Nanobody design against an Actinomadura SH3 domain-containing protein

Target, an SH3 domain-containing protein from Actinomadura: MRSTIRTGIALSISGLATGGLALLAPASEAQVTTAPTSVAVAQRPPVCRYTVEARHGLHVRQKPGGRILGVLPNGKIIFADCRATHGWVQLRGGVKQKFVGKYVAHRYLARY

Starting nanobody, numbered sequentially along its chain: EVQLVESGGGLVQAGGSLRLSCVASGIIIAYSLLAWYRQPPGNERDWVATIMRGRAHYADSVKGRFTVSRDNAKNTLYLQMNSLEPEDTATYYCWDSLAMIWGQGTLVTVSS

All structures and effects described here are predictions from a structural model, and none has been checked by experiment.

The first step, G26→Y in the binder's CDR1, makes no appreciable difference to the score. Neither the glycine nor the tyrosine keeps a steady contact with the target, so the added ring appears to have nothing to work against. The starting design remains the current lead.

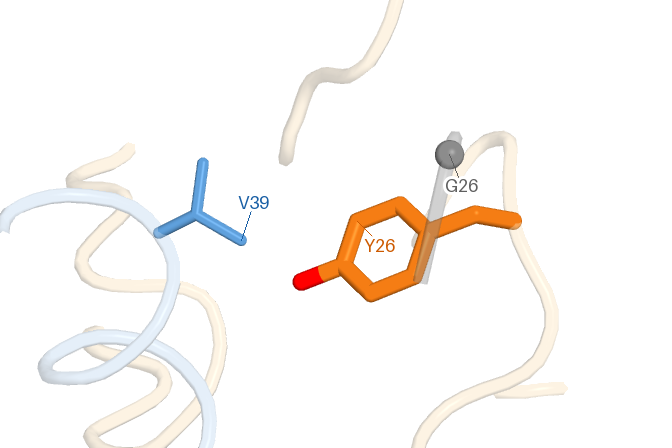
G26→Y with target V39, showing the old side chain in gray, the new one in orange and target residues in blue. These views use one predicted model apiece and draw its polar contacts as dashes; some don't hold up in repeat predictions, and the text doesn't count them.

With M52→V in CDR2, the design is inferior by the score. The methionine lies against target V47 and F79, whereas the valine variant cannot be placed on the target with confidence. A short, branched side chain probably fails to reach this hydrophobic patch, though the uncertain structure leaves that open. M52 stays.

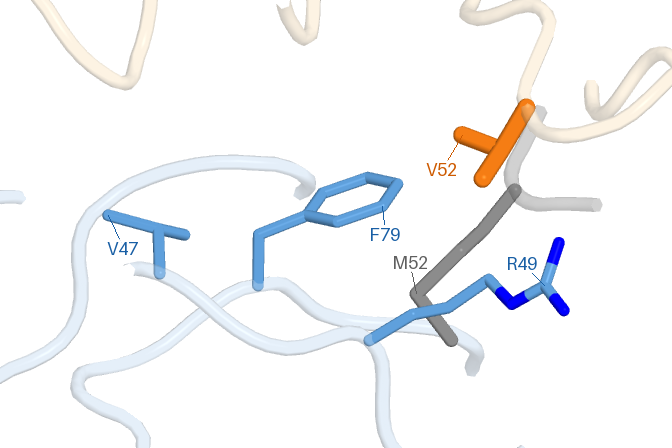
M52→V with target V47, R49 and F79.

R55→E, also in CDR2, is predicted to stabilize the complex. The arginine sits close to target R49, putting like charges together, and the glutamate replaces that pairing with a salt bridge. Nearby, binder W47 comes into contact with target F79 as binder L33 loses it. The gain could reflect the relief of repulsion, the new attraction or both. E55 is carried forward in the current lead.

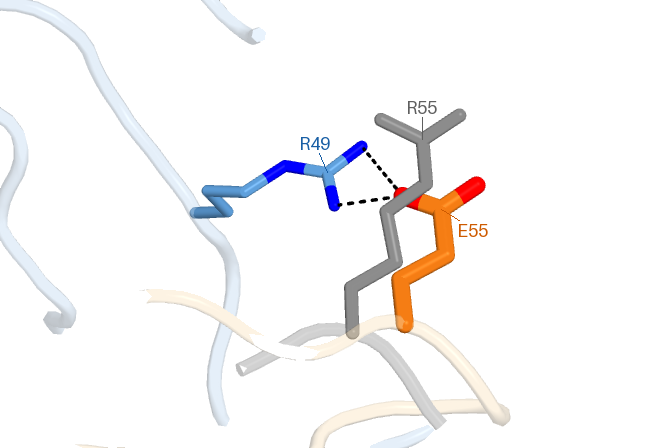
R55→E with target R49.

The next step, T50→W in CDR2, gives an inferior score. The threonine rests on target F79, and the tryptophan extends that contact to R92 and G93. However, binder W47 leaves target F79 and picks up target V95, and binder S97 loses its hydrogen bond to the backbone of target R92. The large ring seems to gain surface by disturbing its neighbours, and T50 is retained.

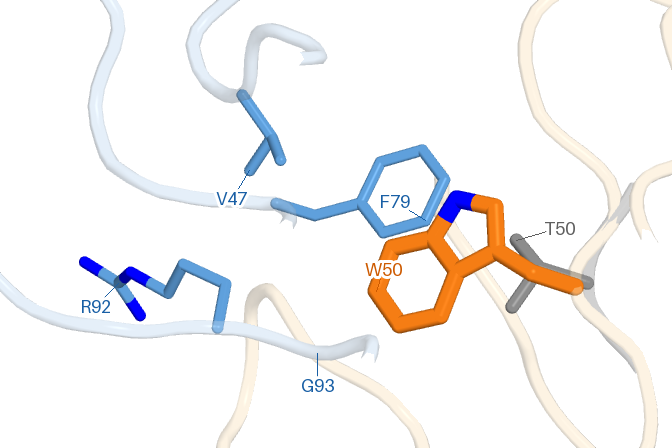
T50→W with target V47, F79, R92 and G93, the earlier binder superimposed on the new pose.

Y31→A in CDR1 leaves the score essentially level. Neither residue engages the target consistently, which suggests that this aromatic ring contributes little to the interface. The current lead keeps Y31.

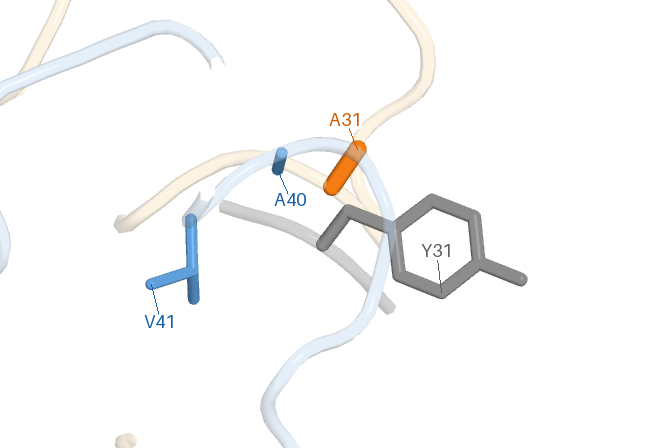
Y31→A with target A40 and V41.

In CDR3, S97→R is predicted to destabilize the complex severely. The serine hydrogen bonds with target R92 through both its backbone and its side chain, while the arginine variant has no reliable binding position. Losing the hydroxyl and bringing a positive charge up to a target arginine are both plausible causes. The mutation is dropped.

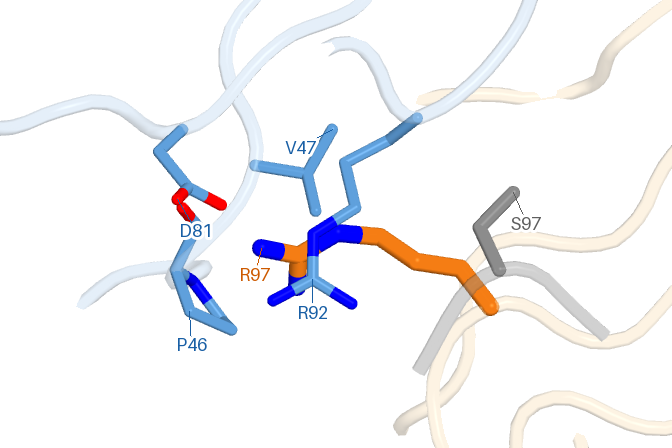
S97→R with target P46, V47, D81 and R92, the variant superimposed on the earlier design's pose.

At the same position, S97→W scores about as well as the current lead. The hydrogen bonds to target R92 disappear, but the nanobody shifts so that the tryptophan lies against target R44, V47 and R92, and binder M100 also reaches target R44. The new packing apparently compensates for the lost bonds. Since a large neutral residue is tolerated, charge is a likelier explanation than bulk for the arginine result. S97 stays.

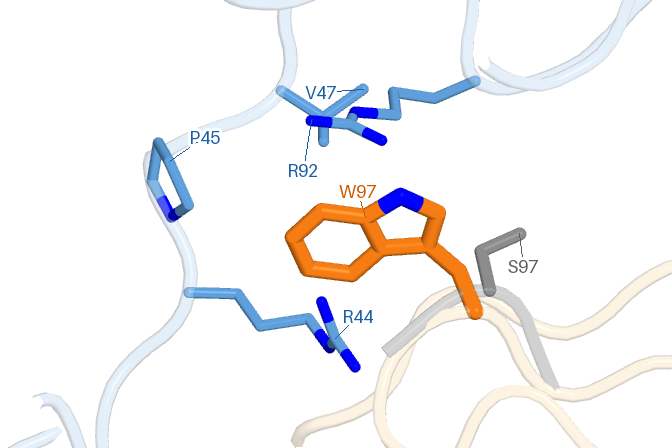
S97→W with target R44, P45, V47 and R92, the earlier binder superimposed on the new pose.

L33→V in CDR1 is far superior by the score. Both side chains touch target V47, so the visible changes lie elsewhere: binder L98 gains a backbone hydrogen bond to target R92, and framework E44 settles against target K96. The smaller valine may let the surrounding surfaces seat more closely while preserving the hydrophobic contact, although the local contacts alone do not account for so large a gain. V33 joins E55 in the current lead.

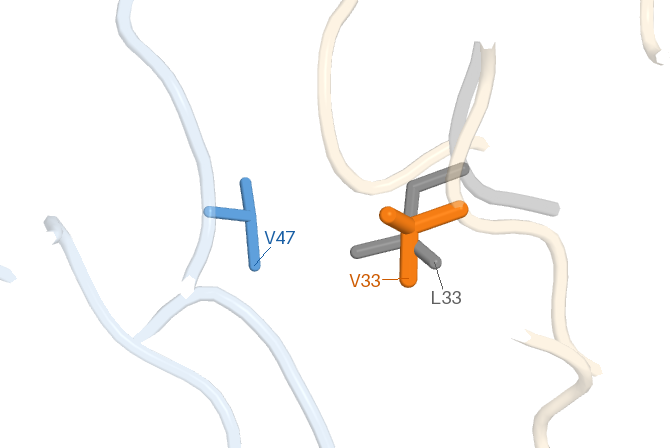
L33→V with target V47.

The following step repeats S97→R with V33 present, and the result is far inferior by the score. The serine now packs against target R92 as well as hydrogen bonding to it, and the arginine variant again yields no dependable arrangement of the complex. Seeing this in both backgrounds supports the idea that a positive charge is poorly suited to the spot. The serine is kept.

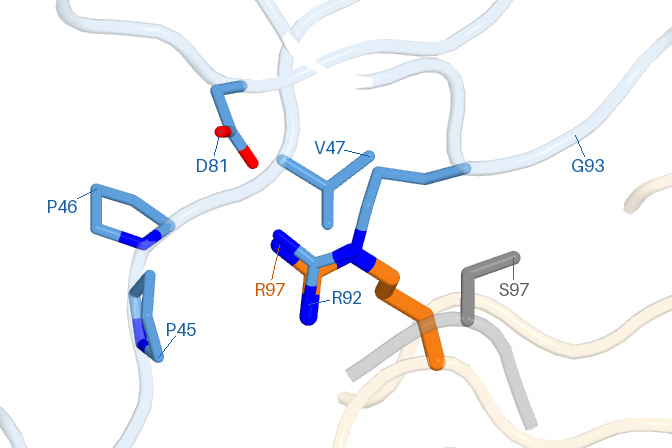
S97→R with target P45, P46, V47, D81, R92 and G93, the variant superimposed on the earlier design's pose.

For D96→W in CDR3, the prediction is a strongly destabilized complex. The aspartate has no steady target contact, and the tryptophan only grazes target R44. Next door, binder S97 loses its hydrogen bonds to target R92, and framework D46 comes away from target K96. New contacts from binder L98 to target R44 and from binder M100 to target V100 do not make up for this. D96 may help shape the loop that presents S97, and it is retained.

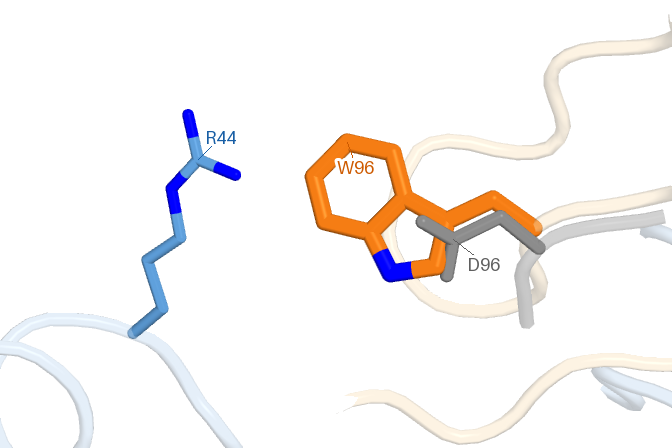
D96→W with target R44.

Further along CDR3, L98→F produces an inferior design by the score. The leucine fits against target P46 and V47. The phenylalanine keeps the backbone hydrogen bond to target R92 but loses that side-chain packing, despite being larger, while binder Y37 gains contact with target V100. A rigid, flat ring probably matches this small nonpolar surface less well. L98 stays.

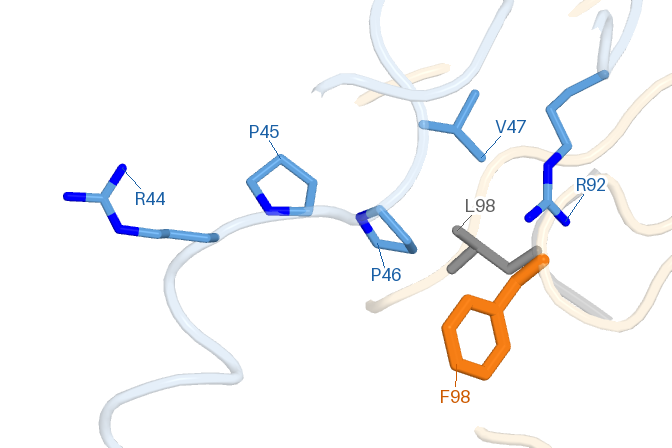
L98→F with target R44, P45, P46, V47 and R92.

D96→E lengthens the side chain while preserving its charge, and it is predicted to destabilize the complex greatly. Neither acid makes a lasting contact with the target, and the only visible change is that binder M52 gains contact with target V47, so the contacts do not explain the loss. Together with the tryptophan result, it suggests that CDR3 depends on the particular geometry of aspartate. The current lead is unchanged.

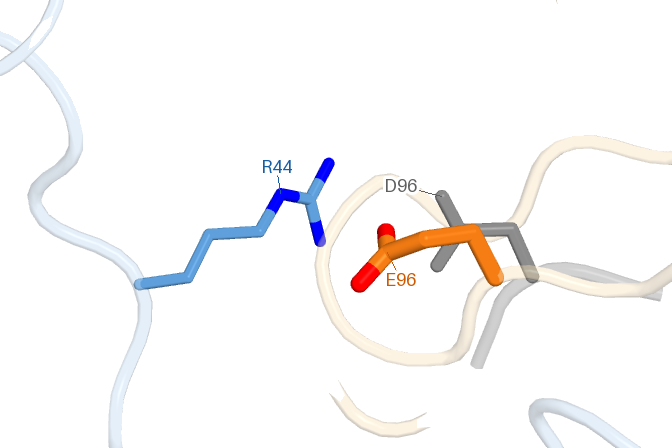
D96→E with target R44.

At the base of CDR3, W95→F proves superior by the score. The tryptophan packs on target V100 and donates a hydrogen bond to the backbone of target R92, while the phenylalanine keeps only the packing. The hydrogen bond is therefore dispensable in the model. A smaller ring may fit more comfortably, though no new contact confirms this. F95 becomes part of the current lead.

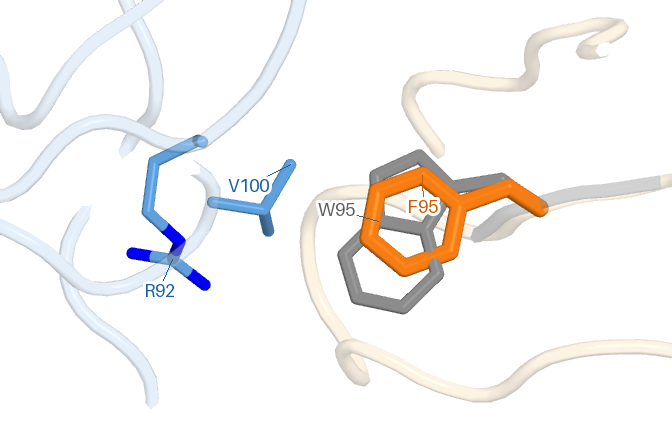
W95→F with target R92 and V100, the earlier binder superimposed on the new pose.

Back in CDR2, M52→F is predicted to make the complex more stable. The methionine touches target V47, R49 and F79, and the phenylalanine exchanges V47 for C48 while keeping the others. An aromatic face is a reasonable partner for both an arginine and another aromatic ring. Elsewhere, binder L98 and A99 meet target R44 and binder Y37 meets target Q97, while binder R45 loses a hydrogen bond to that glutamine and L98 leaves target V47. The benefit may thus include a small resettling of the interface. F52 is carried forward.

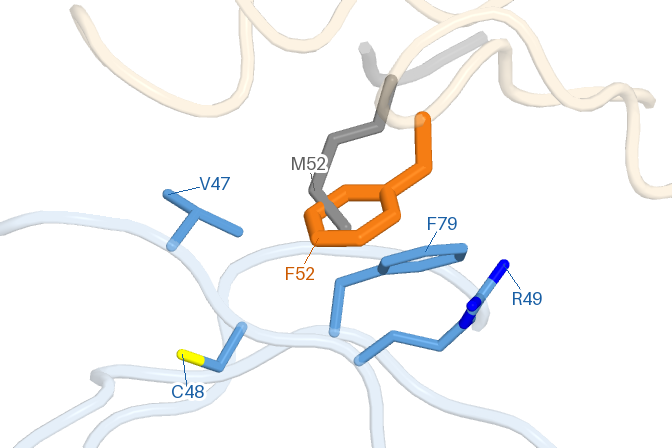
M52→F with target V47, C48, R49 and F79.

The score barely responds to M100→N in CDR3. The methionine lies against target R92 and V100, whereas the shorter, polar asparagine only brushes target R44 and V100. Binder F95 also loses its contact with target V100. That this costs so little suggests the packing here is secondary. M100 remains in the current lead.

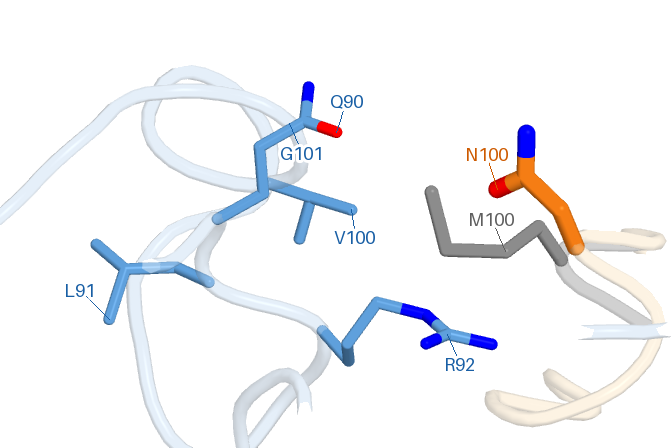
M100→N with target Q90, L91, R92, V100 and G101.

F52→L is inferior by the score. The leucine reaches the same target residues, C48, R49 and F79, but binder L98 and A99 part from target R44 and binder Y37 from target Q97. Added framework contacts, from binder E44, R45 and D46 to target K98, Q97 and K96 respectively, do not compensate. With methionine and valine also faring less well, this site seems to prefer a broad, flat ring to an aliphatic chain. F52 stays.

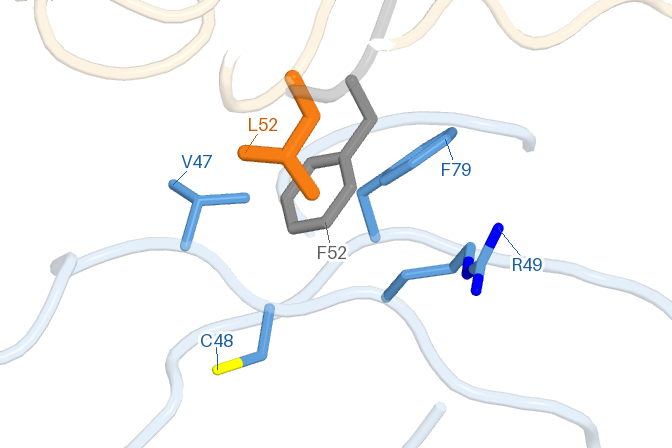
F52→L with target V47, C48, R49 and F79.

With F52→W, predicted stability is about the same. The tryptophan preserves the packing on target C48, R49 and F79 and adds a hydrogen bond to the backbone of target V47. This fits an aromatic preference, with no evident benefit from the larger ring or the extra bond. The phenylalanine is kept.

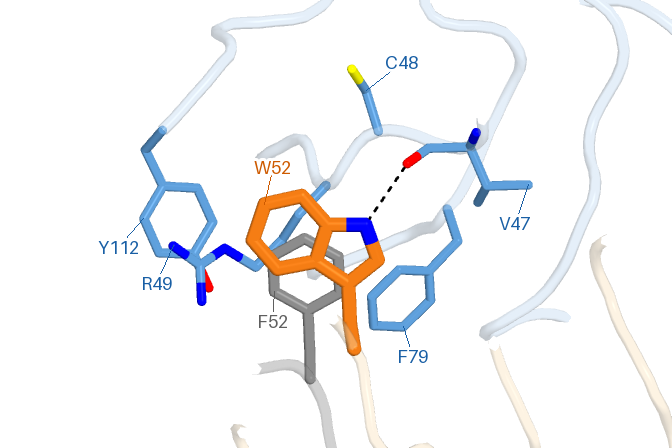
F52→W with target V47, C48, R49, F79 and Y112.

E55→L in CDR2 scores on a par with the current lead. The salt bridge to target R49 gives way to a glancing contact. Binder R45 regains its hydrogen bond to target Q97, binder Y37 loses contact with that residue, and binder R53 approaches the like-charged target R111. Because a neutral residue does as well as glutamate, the earlier gain at position 55 probably owes more to removing the arginine than to forming the salt bridge. E55 is retained.

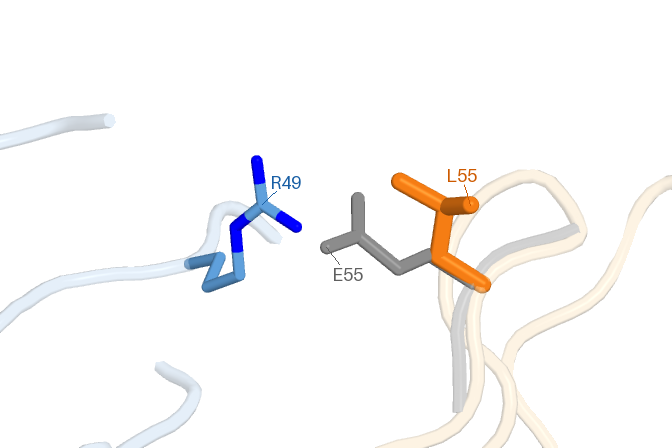
E55→L with target R49, the earlier binder superimposed on the new pose.

The best design overall is L33→V + M52→F + R55→E + W95→F. It is far superior to the start by the score, and its interface is predicted with confidence.

Final nanobody: EVQLVESGGGLVQAGGSLRLSCVASGIIIAYSVLAWYRQPPGNERDWVATIFRGEAHYADSVKGRFTVSRDNAKNTLYLQMNSLEPEDTATYYCFDSLAMIWGQGTLVTVSS

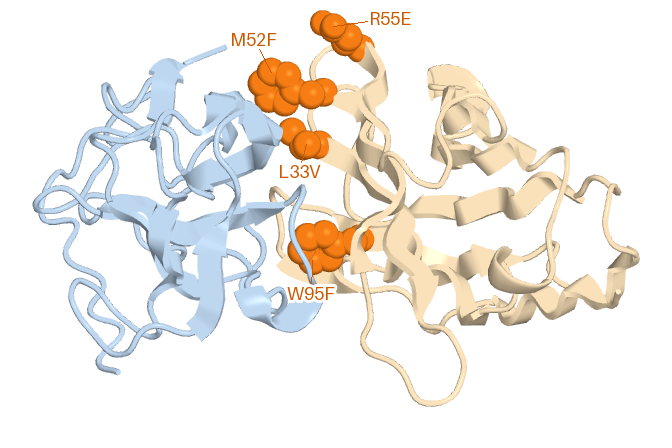
The whole final complex, with the target in pale blue, the binder in pale orange and side chains that differ from the start as orange spheres.

The predictions favor a binder that covers the target's strand surface at V47, C48, R49 and F79 with carefully sized side chains. That means a compact valine at binder position 33, threonine in preference to tryptophan at 50, and phenylalanine or tryptophan at 52. Binder H57 completes this patch by packing on target F79 and hydrogen bonding to target R49. Position 55, beside that arginine, can be acidic or neutral.

In CDR3, the predictions favor phenylalanine at 95 against target V100, aspartate at 96, and leucine at 98, with S97 and the L98 backbone hydrogen bonding to target R92. Tryptophan at 97 is an alternative that comes with a shifted pose. The framework supplies the rest of the modelled interface: binder E44 and D46 pair with target K96, E44 also pairs with target K98, and binder Y37, R45, W47 and W102 meet the target stretch from G94 to Q97. These framework residues are not varied here, so their individual importance is untested.

The changes to avoid, according to the predictions, are arginine at binder positions 55 and 97, valine or leucine at 52, extra bulk at 33, 50, 95 and 98, and replacement of D96, even by glutamate. Positions 26, 31 and 100 appear tolerant of the substitutions tried, but show no predicted gain from them.